Researcher: The binder covers a helical surface on the translationally-controlled tumor protein homolog from Labeo rohita, where lysines lie among methionines, alanines and other nonpolar residues.

The target sequence is MIIYKDIITGDEMFSDIYKIKESENGMMIEVEGKMISRAEGEIDDALIGGNASAEVQDEGCESTTVSGVDIVLNHKLQETSYDKKSYTAYIKDYMKAVKAKLQEVAPDRVDPFMANAPAEVKKILGNIKNFQFFTGESMNPDGMIGLLDFREDGVTPYMLFFKDGLEIEKC

The starting minibinder, 83 residues long, is LREQFKAVFRGSDQDMLDVFEWFALNASEYLAKGYRDAIIEVIAELKRQGRPEDVEIIVRLEDLLRRLKVEVRRLERERRRNQ

A model of the two together, with the target as the first chain:
Amino acid sequence: MIIYKDIITGDEMFSDIYKIKESENGMMIEVEGKMISRAEGEIDDALIGGNASAEVQDEGCESTTVSGVDIVLNHKLQETSYDKKSYTAYIKDYMKAVKAKLQEVAPDRVDPFMANAPAEVKKILGNIKNFQFFTGESMNPDGMIGLLDFREDGVTPYMLFFKDGLEIEKC
Amino acid sequence: LREQFKAVFRGSDQDMLDVFEWFALNASEYLAKGYRDAIIEVIAELKRQGRPEDVEIIVRLEDLLRRLKVEVRRLERERRRNQ
């Protein structure tokens, strides 16, 4: 299992259980999710000792479900908000932090990042009103912001992340 | 590569320029030269169009170009000293 972590904060942003592809220039990772619903406190009945589960079922509360994008729920991503001005201020600091990290841990990535990131930032700013914005679980303001949008069908979610802002962990 | 860099600056507004200035001024010698040449061409295009709404953007791009020319010369001197 591969976990993709924020190189700045160490937050787990997503894993390899989703359909993942890179943008043409290799700057963005696109993670396709799905809309899900699940009961709060859902537990595998096999772990409770099988035969006793009948009484647990009787007391089950159906009053609450958790709905949303599977990526967000699985990795406890936290929704935040940005407009063009606030995102511009954020992304300037974030780009500096990513460059600094790349200089330390992946120096061969610095020039491709510096050459290609501006075009991606321009695309994001030109489309800013269509995105929802998510931090990692820690809600650290210095970390990456995952961008959520929907396919043309209006129901299939996908998220965008800067590839150079991620590091992988093999589990 | 030149067309990619020109596309970055074409149609940029003030907020986008704030971000792009950092990339241009903090790039390696090779990339900084590419940004310099692209900015020269974008300024020429905007001046040919003559639109009043572009006056402020042109002033900012001309300032960026002056600063970037200084940075390119610094990078060239640094490279020669290290050879």
């Amino acid at each position: 299992m591969i976990i993709y972590k924020d190189i700045i904060t160490g937050d787990e942003m997503f894993s390899d259980i989703y359909k993942i592809k890179e943008s043409e220039n290799g700057m963005m990772i696109e993670v396709e999710g799905k809309m899900i619903s699940r009961a709060e406190g859902e537990i595998d009945d096999a772990l409770i000792g099988g035969n006793a589960s009948a009484e647990v079922q009787d007391e089950g509360c159906e009053s609450t479900t958790v709905s949303g994008v599977d990526i967000v729920l699985n990795h406890k991503l936290q929704e935040t908000s940005y407009d063009k001005k606030s995102y511009t201020a954020y992304i300037k600091d974030y780009m500096k932090a990513v460059k600094a990290k790349l200089q330390e841990v992946a120096p061969d990535r610095v020039d491709p990042f510096m050459a290609n990131a501006p075009a991606e930032v321009k695309k994001i700013l030109g489309n800013i009103k269509n995105f929802q914005f998510f931090t990692g679980e820690s809600m650290n303001p210095d970390g990456m912001i995952g961008l959520l949008d929907f396919r043309e069908d209006g129901v299939t979610p996908y998220m965008l992340f800067f590839k150079d802002g991620l590091e992988i962990e093999k589990c | 590569l030149r067309e990619q860099f020109k596309a970055v600056f074409r149609g940029s507004d003030q907020d986008m320029l704030d971000v792009f200035e950092w990339f241009a001024l903090n790039a390696s010698e090779y990339l900084a030269k590419g940004y310099r040449d692209a900015i020269i061409e974008v300024i020429a295009e905007l001046k040919r169009q003559g639109r009043p709404e572009d006056v402020e953007i042109i002033v900012r791009l001309e300032d960026l170009l002056r600063r970037l020319k200084v940075e390119v010369r610094r990078l060239e001197r640094e490279r020669r000293r290290n050879q």

Modeller: All the structures and binding outcomes here are computed, and no experiment supports them.

Researcher: The first trial changes the binder's F to I at position 23, in helix 2, where the ring rests against target M95, M114, A117 and P118. True or false: predicted binding changes very little.

Modeller: Probably false; it appears to deteriorate, so F23 stays. Isoleucine keeps the other contacts but loses A117, suggesting it fills this nonpolar patch less fully.

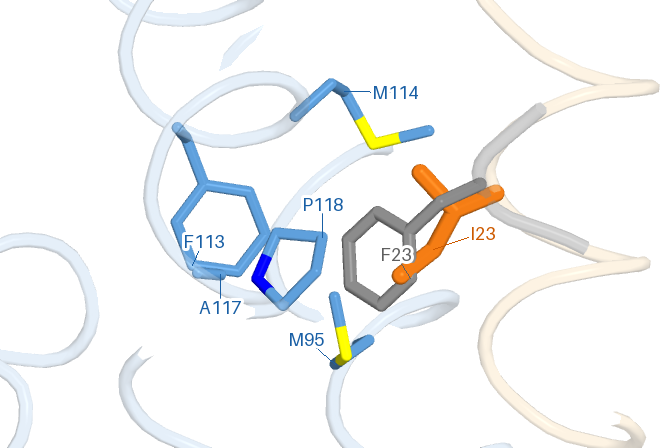
F to I at position 23, with the old side chain gray, the new one orange, and target M95, M114, A117 and P118 blue. Throughout, dashed lines are the polar contacts of just the one model drawn; the text counts only contacts that most of the models share.

Researcher: Binder V19, in helix 2, touches target K92. Would I regret ordering V to D at position 19?

Modeller: Probably; predicted binding gets far worse, and the binder has no reliable placement. Partly burying a charge may be costly, even beside a lysine.

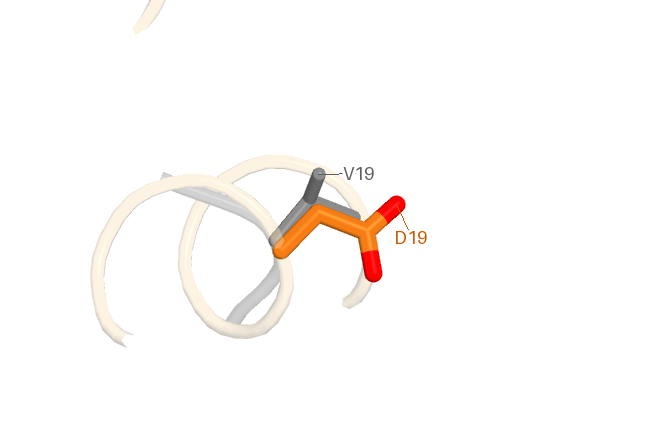
V to D at position 19, with the old binder overlaid on the new pose.

Researcher: Take V to P at position 8, D to Y at 15, L to Q at 31 and G to I at 34. V8 touches target P118 and A119, and its backbone hydrogen-bonds to K122. D15 meets target T88, L31 meets target D111, M114 and A115, and G34 has no lasting contact. Is the set worth keeping?

Modeller: No, predicted binding probably declines. Y15 adds target K85, and Q31 bonds to target D111's backbone but leaves M114. P8 keeps only target P118. Proline may distort helix 1, though its effect isn't isolated.

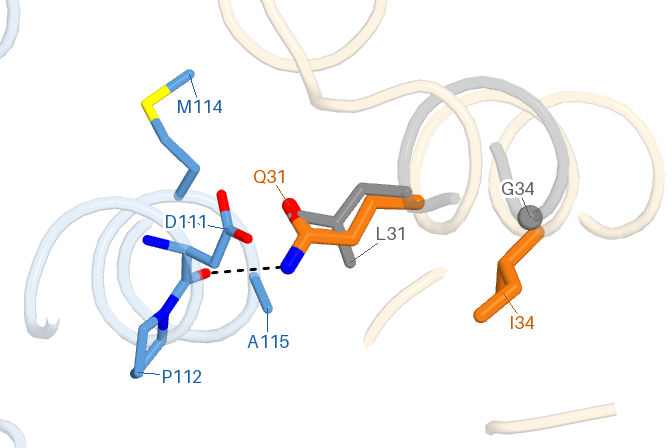
L to Q at position 31 and G to I at 34, with target D111, M114 and A115.

Researcher: In helix 2, consider D to H at position 15, D to W at 18, W to Q at 22 and F to Y at 23. D15 touches target T88, D18 grazes target K92, W22 lies against target M95, K96, K99 and M114, and F23 covers the nonpolar patch. Stronger or weaker?

Modeller: Far weaker, by prediction, with no dependable pose. Making both aromatic positions more polar may be responsible, but the changes can't be separated.

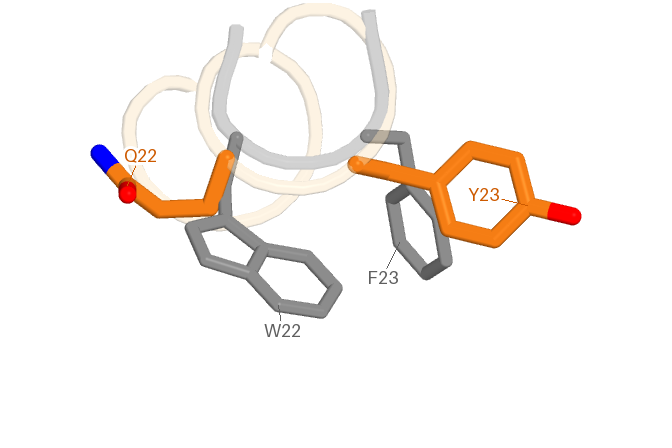
F to Y at position 23 and W to Q at 22, with the old binder overlaid on the new pose.

Researcher: Next come R to E at position 10, F to L at 20, N to D at 26 and L to K at 31. The backbones of R10 and N26 bond to target K122 and K99 respectively. F20 touches target P118 and K122, and L31 target D111, M114 and A115. Is affinity expected to increase?

Modeller: No, a large decrease is expected. E10 keeps its bond, while D26 and K31 form salt bridges with target K99 and D111. But L20 only brushes target P118, and K31 loses target M114. The charge pairs apparently cannot repay the lost packing.

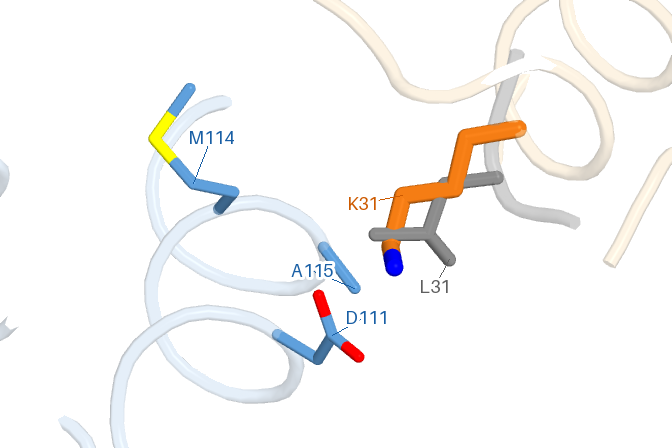
L to K at position 31, with target D111, M114 and A115.

Researcher: Which way does binding move with F to L at position 5, F to V at 23, S to Y at 28 and L to W at 31? F5 touches target A115, S28 hydrogen-bonds to target D111, and F23 and L31 both meet target M114 and its neighbours.

Modeller: Sharply downward in the prediction, leaving no trustworthy pose. Shrinking some side chains while enlarging others may spoil the fit.

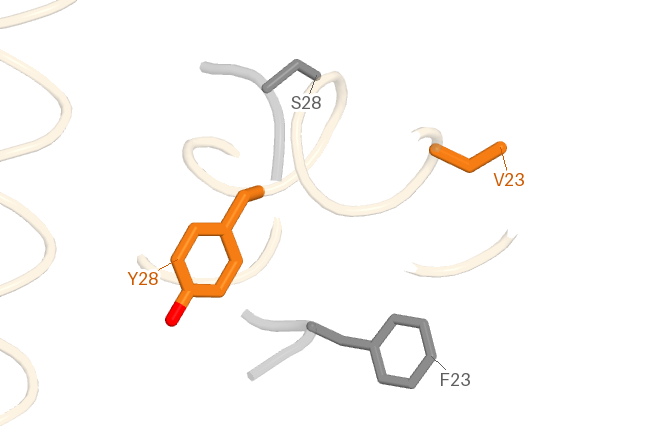
F to V at position 23 and S to Y at 28, with the old binder overlaid on the new pose.

Researcher: Binder W22 spans target M95, K96, K99 and M114. True or false: W to I at position 22 changes binding very little.

Modeller: True, as modelled, so the start remains the best design so far. I22 touches target K92 and K96. New packing by binder V8 and M16 may offset the ring's loss.

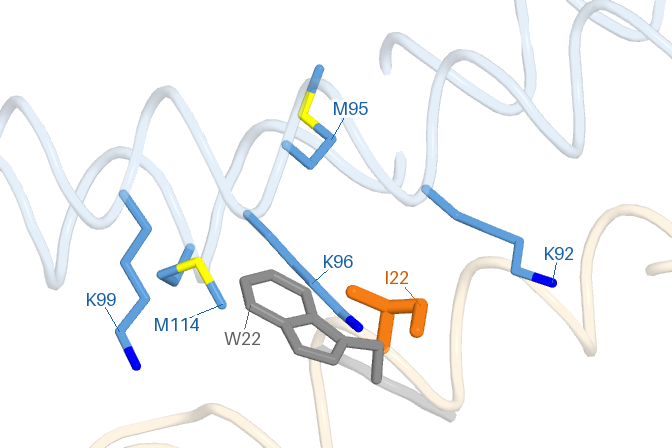
W to I at position 22, with target K92, M95, K96, K99 and M114.

Researcher: Binder S28, in a loop, hydrogen-bonds to target D111. Would I regret S to N at position 28?

Modeller: No, predicted binding improves, making this the best design so far. Asparagine keeps the bond and also nestles against D111, which may explain the gain.

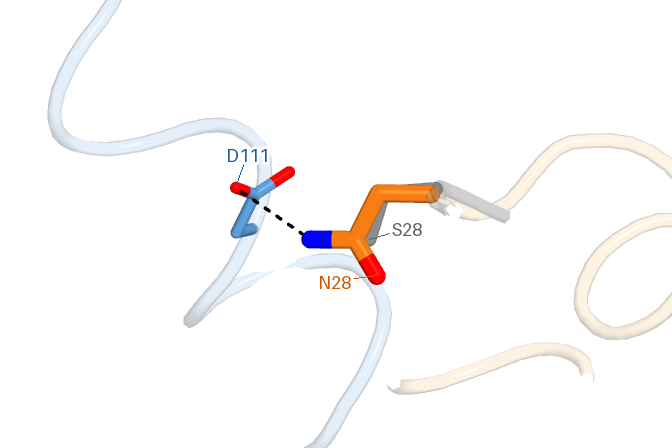
S to N at position 28, with target D111.

Researcher: Binder F5, in helix 1, rests on target A115. Would F to Y at position 5 be worth keeping?

Modeller: Not especially; computed binding barely changes, and F5 stays. Tyrosine bonds to A115's backbone, but losses elsewhere, including binder Q4's bond to target N116, may cancel that.

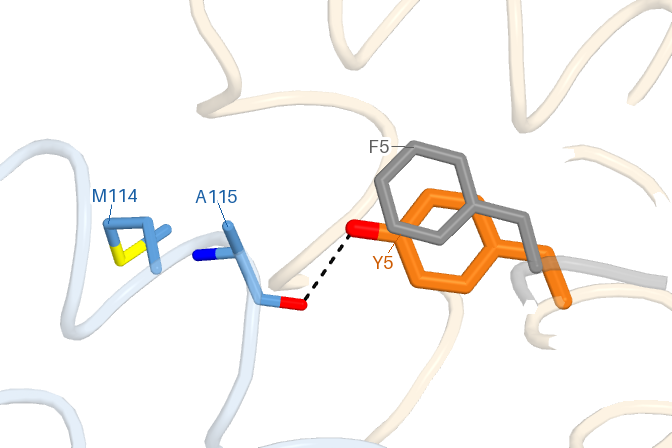
F to Y at position 5, with target M114 and A115.

Researcher: Consider V to W at position 8, D to A at 15, F to Q at 20 and Y to I at 35. V8 and F20 meet the target around P118 and K122, D15 touches target T88, and Y35 bonds to target M114's backbone. A stronger or weaker candidate?

Modeller: Much weaker, the prediction says, and its placement is uncertain. Crowding at position 8 or lost nonpolar contact at 20 could contribute.

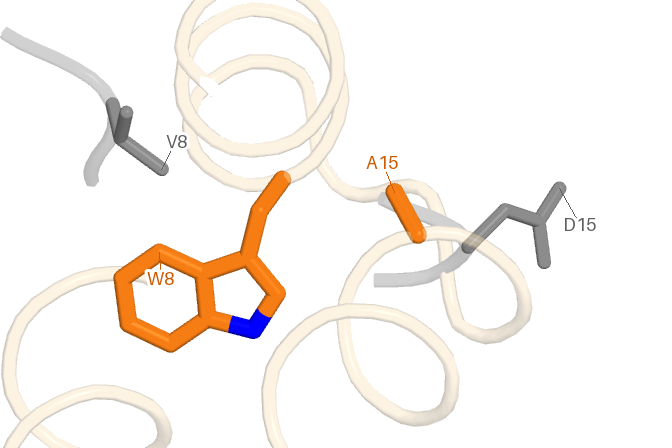
V to W at position 8 and D to A at 15, with the old binder overlaid on the new pose.

Researcher: Now take S to V at position 12, D to Y at 15, M to Q at 16 and Y to E at 30. S12 grazes target K122, D15 touches target T88, M16 meets target K84, K122 and L125, and Y30 has no consistent contact. Is higher affinity expected?

Modeller: Yes, slightly, and this becomes the best design so far. Y15 lies against target K84, K85 and T88, while Q16 keeps target K122 and L125. V12 remains marginal and E30 makes no lasting contact. The ring may help by covering the lysines' hydrocarbon stems, but no single change can take credit.

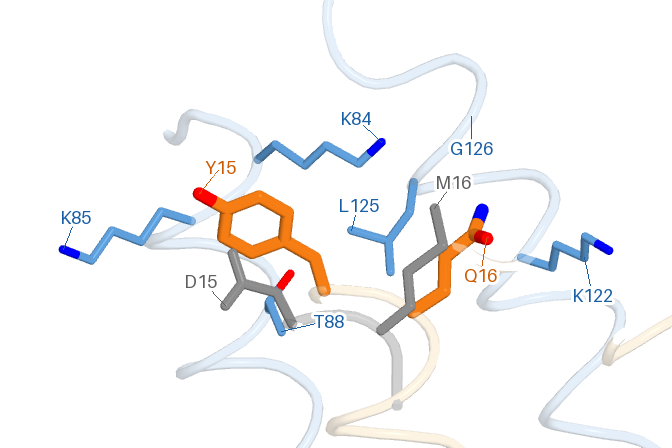
M to Q at position 16 and D to Y at 15, with target K84, K85, T88, K122 and L125.

Researcher: Binder V8 touches target P118 and A119, with a backbone bond to K122. Where does binding move with V to L at position 8?

Modeller: Nowhere; the prediction stays flat, and V8 remains. Leucine makes the same contacts, so its extra carbon seems to add little.

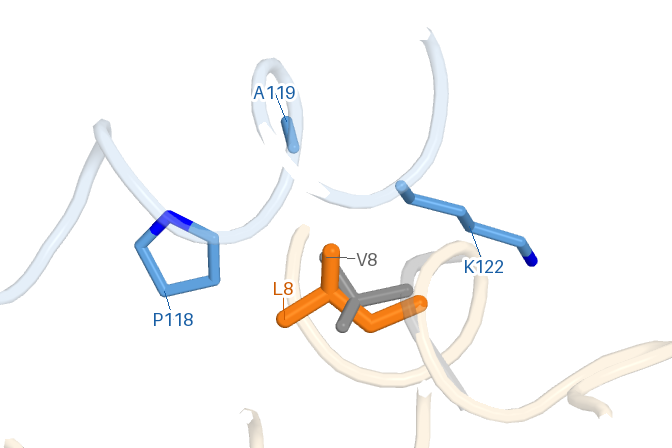
V to L at position 8, with target P118, A119 and K122.

Researcher: Binder L31, in helix 3, meets target D111, M114 and A115. True or false: L to Q at position 31 alone changes binding very little.

Modeller: True, by prediction, and L31 stays. Glutamine keeps target A115 and bonds to D111's backbone, perhaps compensating for lost contact with M114. That hints that other changes drove the probable decline in the proline trial.

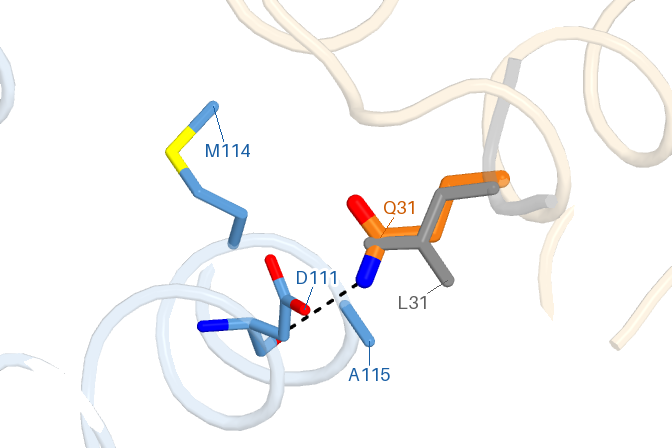
L to Q at position 31, with target D111, M114 and A115.

Researcher: Binder N28 bonds to and leans on target D111. Would I regret N to S at position 28?

Modeller: No, predicted binding improves slightly, so serine is kept. It retains the hydrogen bond without the packing. The contacts don't explain why the preference has reversed, though the binder now differs elsewhere.

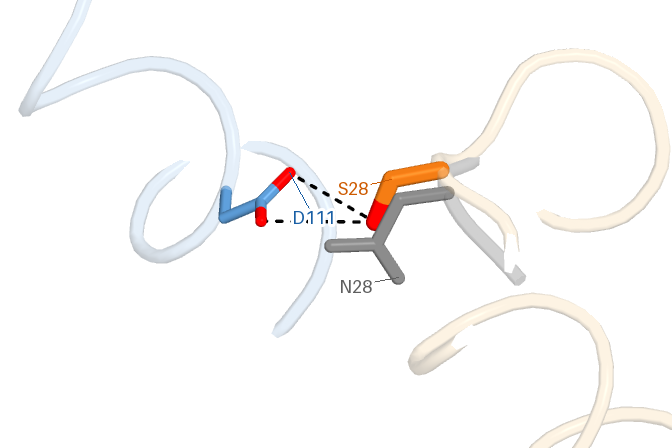
N to S at position 28, with target D111.

Researcher: Which design is best overall?

Modeller: This one: LREQFKAVFRGVDQYQLDVFEWFALNASEELAKGYRDAIIEVIAELKRQGRPEDVEIIVRLEDLLRRLKVEVRRLERERRRNQ

It carries S to V at position 12, D to Y at 15, M to Q at 16 and Y to E at 30. Its interface is confidently modelled, and its predicted binding is far better than the start's.

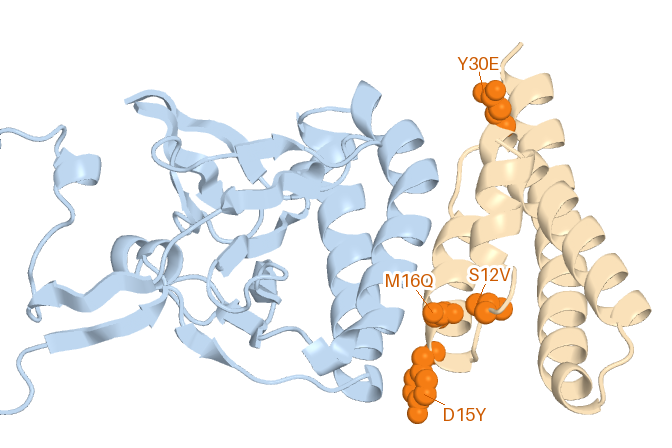
The final complex, with the target pale blue, the binder pale orange and side chains that differ from the start as orange spheres.

Researcher: What does this target want from a binder?

Modeller: The predictions favor a nonpolar centre on helix 2: F23 against target M95, M114, A117 and P118, F20 against target P118, V121 and K122, and V19 beside target I91. Around it, they favor valine or leucine at binder position 8 and a small hydrogen-bonding residue at 28 for target D111. Binder Y15 and Q16 are supported only as part of their set.

Individually, binder position 5 tolerates tyrosine, 22 isoleucine and 31 glutamine. The predictions argue against aspartate at 19, probably against shrinking F23, and against combinations that replace F20 or F23, even when new salt bridges form.